# Designing a minibinder against a histidine phosphatase family protein from Chloroflexota

Target: MTTILLIRHAVNDWVKTGKLAGWTPGVHLNELGQAQAEALGERLAKTRLHAIYTSPLERTVETAEAIAKHHPHLQLQHLENVGEVRYGAWQGQSLARLRRFKLWYNVQHHPIRVRFPEGETMRAAQARIVDALEMLYARHPRQTVVVVSHSDIIKMAWRITWGYTWTSSNASTSRPPPSQSWDWDPDNPLFIA

Starting binder: DDSDDILVMIFKFNGSKKVPEEELEKLLEIVENITGKDVKPIRKDDTTVIVDKETGNPLAILA

Backbone model:
Amino acid sequence: MTTILLIRHAVNDWVKTGKLAGWTPGVHLNELGQAQAEALGERLAKTRLHAIYTSPLERTVETAEAIAKHHPHLQLQHLENVGEVRYGAWQGQSLARLRRFKLWYNVQHHPIRVRFPEGETMRAAQARIVDALEMLYARHPRQTVVVVSHSDIIKMAWRITWGYTWTSSNASTSRPPPSQSWDWDPDNPLFIA
Amino acid sequence: DDSDDILVMIFKFNGSKKVPEEELEKLLEIVENITGKDVKPIRKDDTTVIVDKETGNPLAILA
């Protein structure tokens, strides 16, 4: 058994801008986010961790550093495959404006069909998360690890994990998984916000 | 606004369909420590979801 503590980064500077951050450089934890990360690190101080991984983005690194300072024998490891979805041309744009596009509807209802212009497909993002989870399962048998990542990546990881477990025990085309969604909740599937 | 910390716990049981009670209690404590929330397990078949007691919001999944 491998325990993966998959944690979303704390609150960042762009929360009030209403813009899609994605891979935009220079998006850091704000003052509230720094306090959240410090509290998280204190709460995890006595948890036995074997490794700490993070997305390479500043906000995720800063959150992971607050955890790592209570585990001085561990080095913080960057894991590209748990990085944010590459939203491409959508990065830096207003969420209010983006919600008007047909592509926005597909993100919410048909994510497997989504390609972000100048970015990646949701299938490509899902594939790299599968690769990351499989690598962590292989590397850390009977160990606990932290992975600091992003909301949409975590939602995809839940869908993959839930789908694998649910599909294995429910091979027939019966009702949806106990989480009530392929993405967390199919009645309220929200990527990007 | 993405102000809440969402914790997803992912693990794999080799050949077991149930989480042992002792292991479940340990995982509940970890989720409470990480989230700062009071939590409870909801079990169905081979899957357990740890939810916020007050809101019912899912915080972790045990697979």
């Amino acid at each position: 058994m491998t325990t993966i503590l998959l944690i979303r980064h704390a609150v960042n500077d762009w929360v009030k801008t209403g813009k899609l951050a994605g891979w935009t450089p220079g998006v850091h934890l704000n003052e509230l986010g720094q306090a959240q990360a410090e509290a998280l690190g204190e709460r995890l101080a006595k948890t036995r961790l074997h490794a700490i991984y993070t997305s390479p983005l500043e906000r995720t690194v800063e959150t992971a550093e607050a955890i790592a300072k209570h585990h001085p024998h561990l080095q913080l490891q960057h894991l590209e495959n748990v990085g944010e979805v590459r939203y491409g041309a959508w990065q830096g744009q207003s969420l209010a404006r983006l919600r008007r596009f047909k592509l926005w509807y597909n993100v919410q209802h048909h994510p497997i069909r989504v390609r972000f212009p100048e970015g990646e497909t949701m299938r490509a993002a899902q594939a790299r998360i599968v690769d990351a989870l499989e690598m962590l399962y292989a590397r850390h048998p009977r160990q606990t690890v932290v992975v600091v990542s992003h909301s949409d990546i975590i939602k995809m990881a839940w869908r993959i994990t839930w789908g694998y477990t649910w599909t294995s025990s429910n091979a027939s085309t019966s009702r949806p998984p106990p989480s009530q969604s392929w993405d967390w909740d199919p009645d309220n599937p929200l990527f990007i916000a | 606004d993405d102000s809440d910390d969402i914790l997803v716990m992912i693990f794999k049981f080799n050949g077991s369909k149930k989480v042992p009670e002792e292991e479940l209690e340990k995982l509940l404590e970890i989720v409470e420590n990480i989230t700062g929330k009071d939590v409870k397990p909801i079990r169905k078949d081979d899957t357990t979801v740890i939810v916020d007691k007050e809101t019912g919001n899912p915080l972790a999944i045990l697979a």

All structures here are computer models, and every effect on binding is predicted from them rather than measured.

## 1. D2N + F11P + N33D

D2N + F11P + N33D is predicted to bind more weakly than the starting design, which remains the parent, our best design so far. The mutant cannot be placed reliably on the target. Binder D2 and N33 only graze the target, whereas F11, in the first strand, rests against target T3. Proline lacks a backbone NH and suits strands poorly, making F11P the likeliest cause.

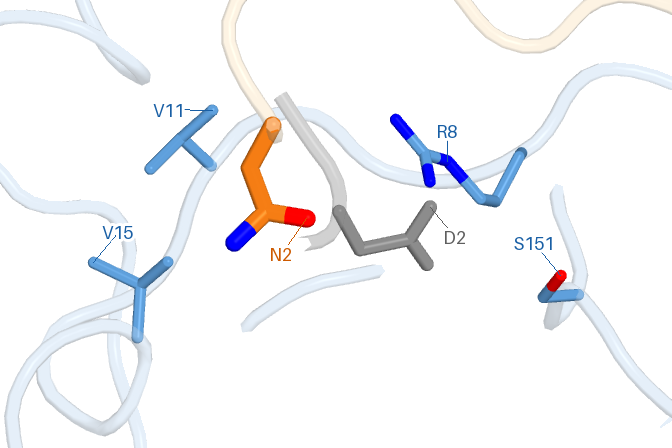
D2N near target R8, V11 and V15, overlaid on the parent's pose, with the old side chain gray, the new one orange and target residues blue. The close-ups each come from a single predicted structure, whose polar contacts are dashed; the discussion ignores those that don't recur across predictions.

## 2. E23F + N33E + K44N

With E23F + N33E + K44N, predicted binding is much weaker, and the parent stays. No dependable pose emerges. Binder E23, in the helix, originally lies against target M1, while N33 and K44 just brush target R43 and P178. These few contacts do not explain so large a loss.

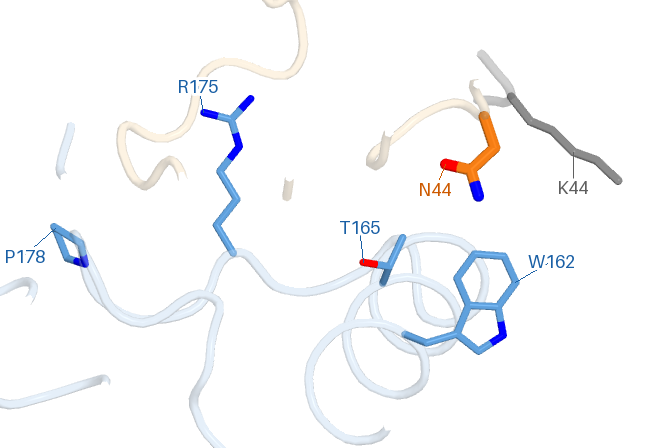
K44N with target W162, R175 and P178.

## 3. V8I + F13M

V8I + F13M is predicted to bind about as tightly as the parent, which is kept. Both swaps preserve hydrophobic character in the first strand. Binder I8 meets target I154 and W158 as valine did, and M13 takes over the contact with target M1. The pose moves, and position 8 loses its backbone hydrogen bond to target L6.

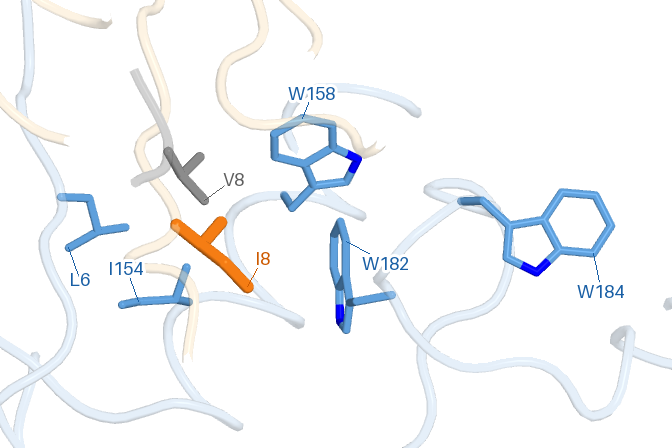
V8I among target L6, I154 and W158.

## 4. L7V + V8Q + F11P

Weaker binding is predicted for L7V + V8Q + F11P, so the parent is unchanged. All three swaps fall in the first strand, where binder L7 touches target I7, V8 pairs with target L6, and F11 meets target T3. As in mutant 1, which shares the proline, the model finds no trustworthy pose. A disrupted strand is a plausible reason.

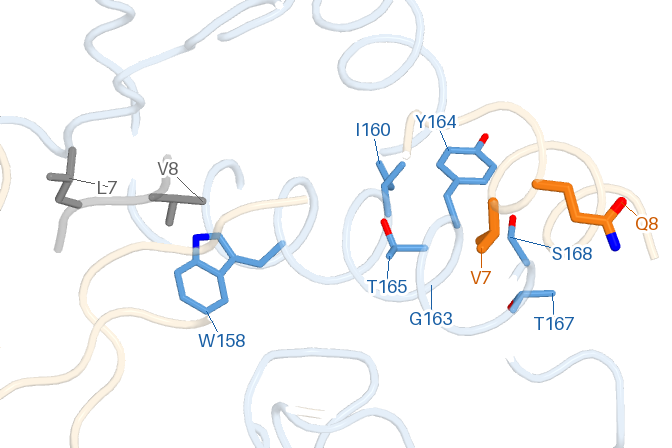
V8Q and L7V overlaid on the parent's pose, with target W158, I160 and Y164.

## 5. S3Y + V8Q + K44E

S3Y + V8Q + K44E is predicted to bind much more tightly and becomes the parent. In the binder's opening loop, S3 hardly reaches target R8, but the larger tyrosine lies against target Q36. Q8 keeps the backbone bond to target L6 and the contact with W158, giving up I154. E44, in the second strand, now meets target W162.

As the pose adjusts, binder L27 gains target M1, while I10, I30 and I34 each lose a contact. The new contacts may outweigh these losses, but no swap can be credited alone. Glutamine at position 8 is evidently tolerated here, which strengthens the case against proline in mutant 4.

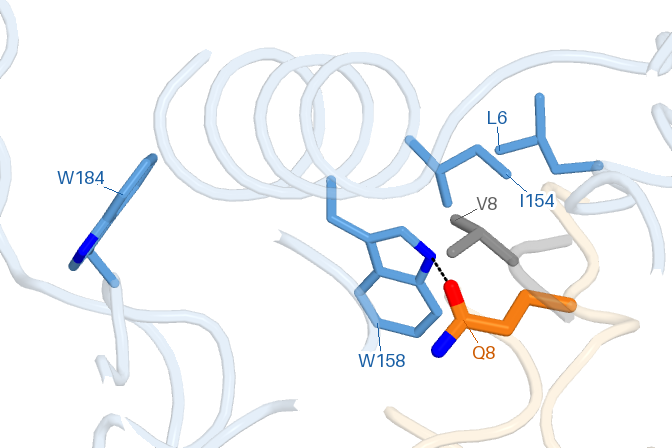
V8Q with target L6, I154 and W158.

## 6. Y3S + D5S + F11I

The mutant Y3S + D5S + F11I is predicted to bind much more weakly and is set aside. Back as serine, binder position 3 loses target Q36 and finds no stable partner. S5 skims target R8 as D5 did, and I11 retains target M1 and T3. Losing the tyrosine is the clearest local change, suggesting that its reach matters, though the pose also moves.

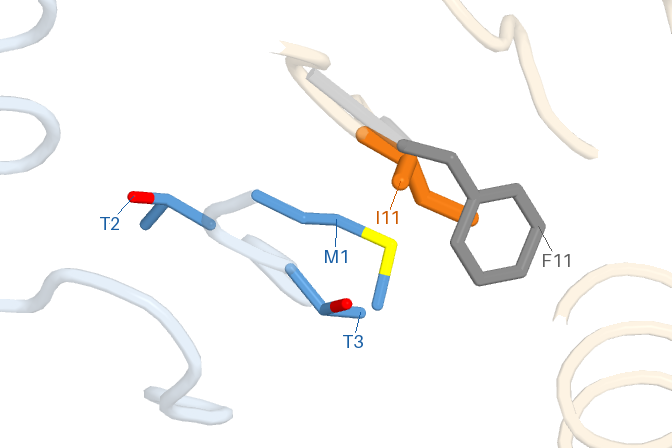
F11I beside target M1, T2 and T3.

## 7. Q8G + M9I

Q8G + M9I is predicted to bind more tightly, and both swaps pass into the new parent. Binder G8 gives up target W158 but keeps the backbone bond to L6. I9, a branched residue well suited to strands, touches target L5 as methionine did.

Nearby, binder Y3 gains a hydrogen bond to the backbone of target R8 and settles against H9 and A10, while binder I6 and L7 lose contacts with target R8 and I7, respectively. Removing the side chain at position 8 may let the strand and loop seat differently, although I9 could contribute too.

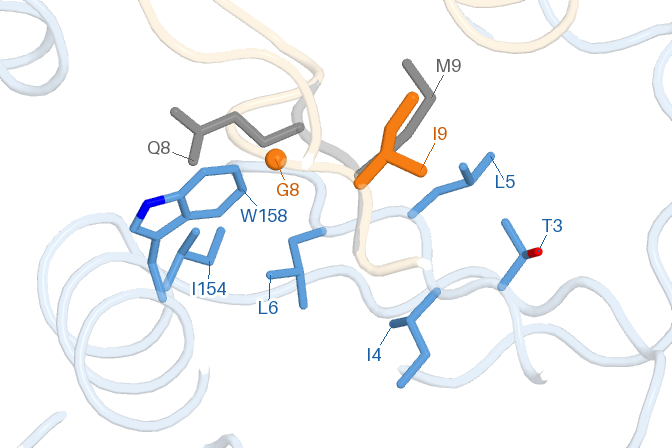
Q8G and M9I with target L5, L6, I154 and W158.

## 8. D4H + I6D

For D4H + I6D, the prediction is weaker binding, and the parent stands. Binder position 4 remains peripheral. D6 trades isoleucine's contact with target I7 for a salt bridge to target R8. However, the pose changes, and binder D5 loses its backbone bond to target R8, its contact with L40 and its salt bridge to R43. The new charge pair seems to cost more than it supplies.

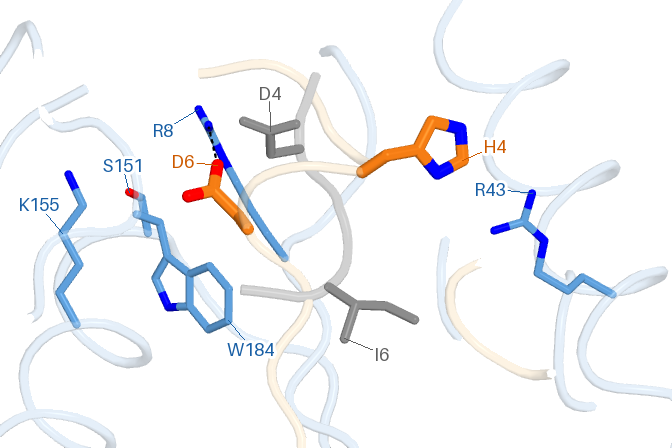
I6D and D4H near target R8 and R43, with the parent overlaid on the mutant's pose.

## 9. I6D + G8Q

I6D + G8Q is predicted to bind much more weakly, leaving the parent in place. Binder D6 forms a salt bridge and a backbone bond with target R8, Q8 regains target W158, and D4 pairs with target R43. Yet binder D5 loses the same interactions as in mutant 8. The shared I6D swap probably pulls this loop out of its preferred arrangement.

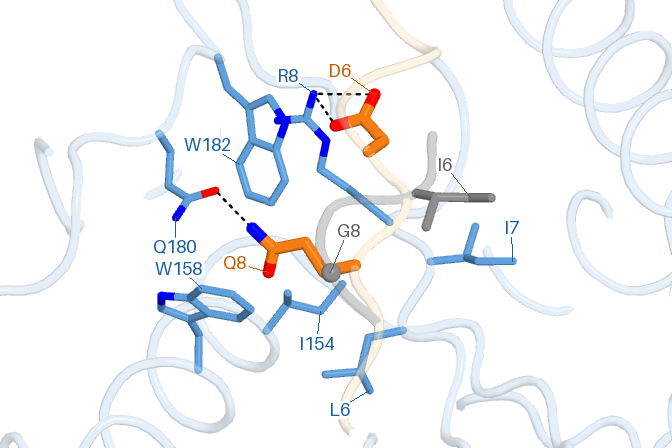
G8Q and I6D with target L6, I7, R8 and W158.

## 10. I6D + G8Q + K12M

The combination I6D + G8Q + K12M is predicted to bind more weakly than the parent and is dropped. The loop rearranges as in mutant 9, but the deficit is smaller, and K12M is the only difference. Binder M12 keeps lysine's backbone bond to target T2 and contact with Y137, and adds target I4 and L133. An uncharged, flexible side chain seems to suit this hydrophobic patch.

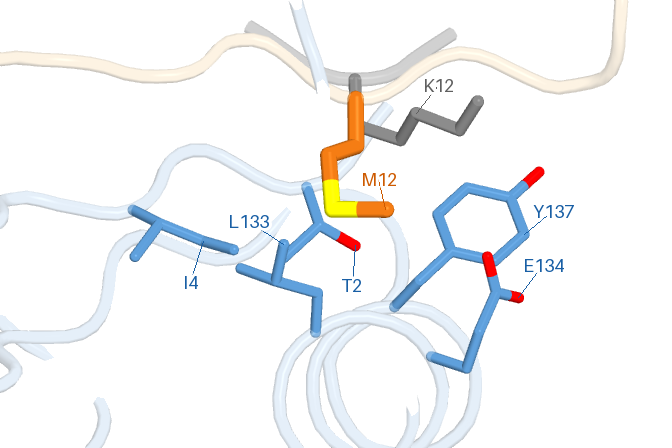
K12M among target T2, I4, L133 and Y137.

## 11. D5F + K12M

Much weaker binding is predicted for D5F + K12M, and neither swap is kept. Binder M12 again reaches target I4 and L133. F5, however, cannot form aspartate's salt bridge with target R43, and it also loses the backbone bond to R8 and the contact with L40. Binder Y3 and E44 come away from target H9 and W162, respectively. Since methionine appeared helpful in mutant 10, D5F is the likelier culprit.

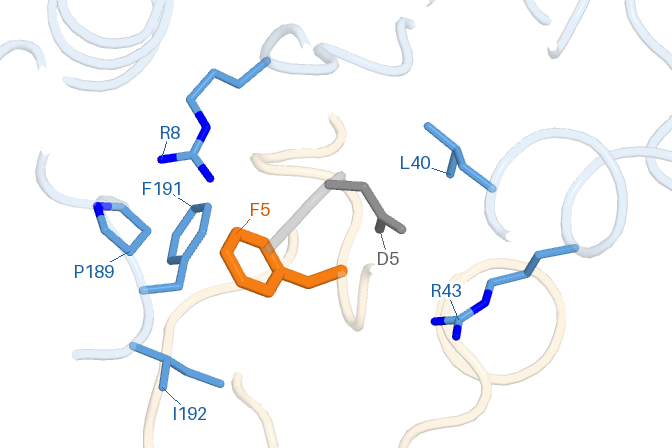
D5F with target R8, L40 and R43.

## 12. D5F + A60L

D5F + A60L is predicted to bind much more weakly, so the parent carries on. This mutant has no reliable pose. It again removes the binder aspartate that pairs with target R43, and it enlarges A60, a fourth-strand residue at the fringe of target W158. The result fits an important role for D5, though leucine may add crowding.

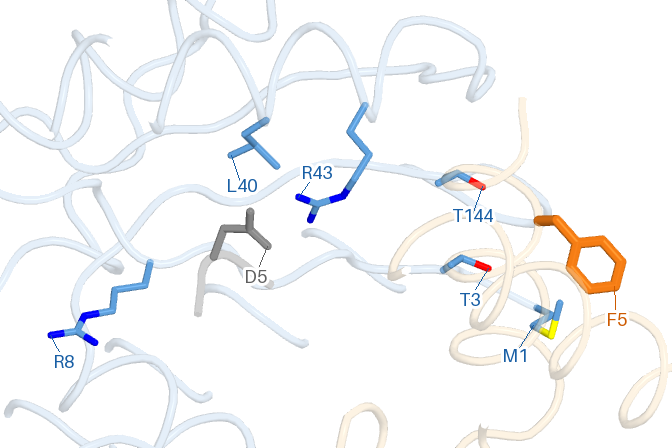
D5F overlaid on the parent's pose, with target R8, L40 and R43.

## 13. F11W + A63R

With F11W + A63R, the binder is predicted to bind much more weakly, and the parent is retained. Binder F11 lies against target M1 and T3, while the terminal A63 only grazes target T161. Both swaps add bulk, and arginine adds charge. Either might fit poorly, but without a credible pose the cause stays open.

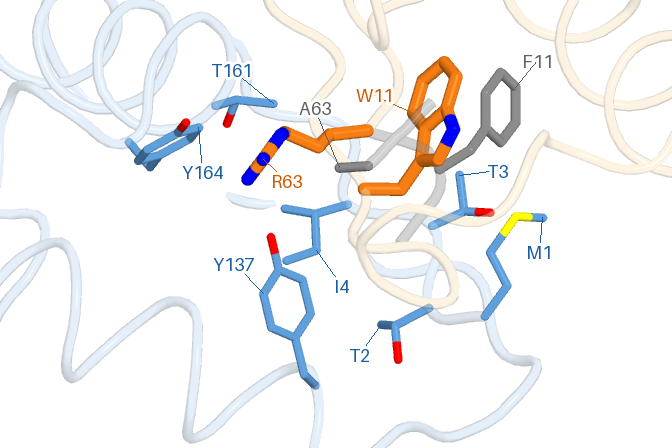
F11W and A63R with target M1, T3 and T161.

## 14. I10D + V49D + A60V

I10D + V49D + A60V is predicted to bind much more weakly and is discarded. The model cannot settle on a pose. In the parent, binder I10 forms a backbone bond with target I4 and nestles against L6 and T161, V49 touches target W162, and A60 is marginal. Two hydrophobic contacts thus receive charged groups, which are costly to withdraw from water.

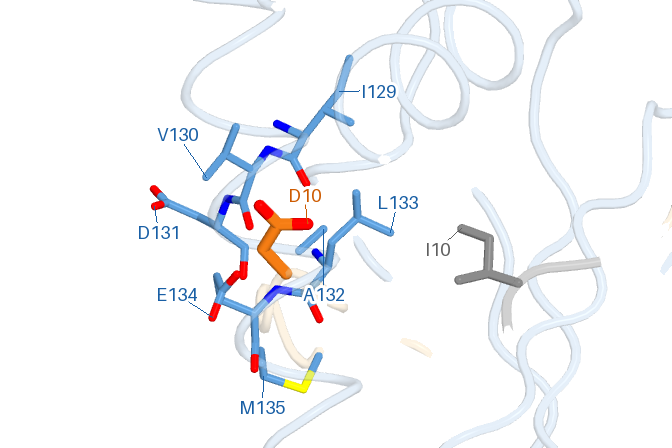
I10D overlaid on the parent's pose, with target V130, L133 and E134.

## 15. I10D + L27I + L59M

The prediction for I10D + L27I + L59M is much weaker binding, and the parent holds. Again the pose is uncertain. Binder L27 touches target M1 and L59 skims target W158, and both receive conservative swaps. That points to I10D, shared with mutant 14, although it is never tested alone.

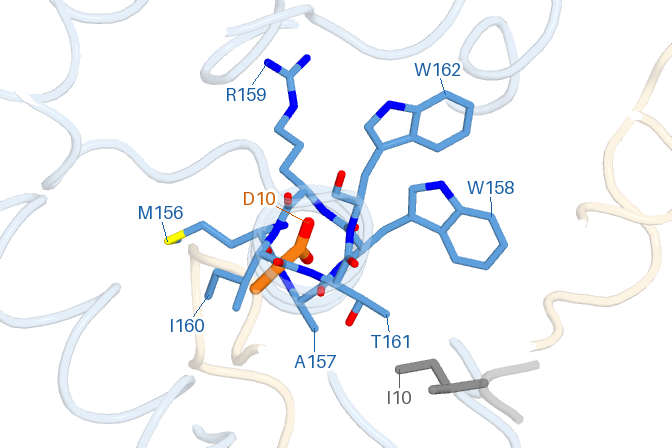
I10D overlaid on the parent's pose, with target A157, W158 and T161.

## The resulting design

The best design is mutant 7, carrying S3Y + V8G + M9I + K44E relative to the start. It has a confidently modelled interface and is predicted to bind much more tightly than the starting binder.

Final binder: DDYDDILGIIFKFNGSKKVPEEELEKLLEIVENITGKDVKPIREDDTTVIVDKETGNPLAILA

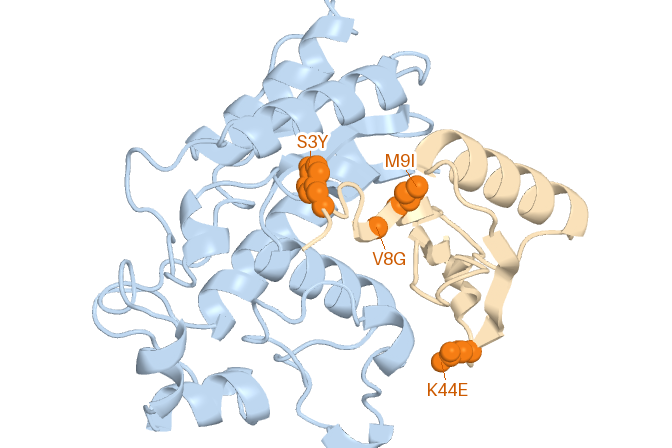
The final complex, with the target pale blue, the binder pale orange and side chains that differ from the start as orange spheres.

## What this target wants

The predictions favor a binder strand that pairs with the target's first strand, with backbone bonds from binder L7 and G8 to target L6, I10 to target I4, and K12 to target T2. Glycine suffices at binder position 8, while positions 9, 10, 11 and 13 carry hydrophobic side chains. Methionine at 12 is promising, but appears only in mutants that trail the parent.

In the binder's opening loop, the models favor tyrosine at 3, reaching target R8, H9, A10 and Q36, and aspartate at 5, facing target R43. Elsewhere, hydrophobic binder residues V49, P58 and I61 cover target W158 and W162, with E44 alongside and D45 paired with target R175.

The predictions argue against proline at binder position 11, aspartate at 6 or 10, and phenylalanine at 5, though each is seen only with other swaps. Above all, they favor keeping the strand pairing and the loop's existing anchors over adding a contact that displaces them.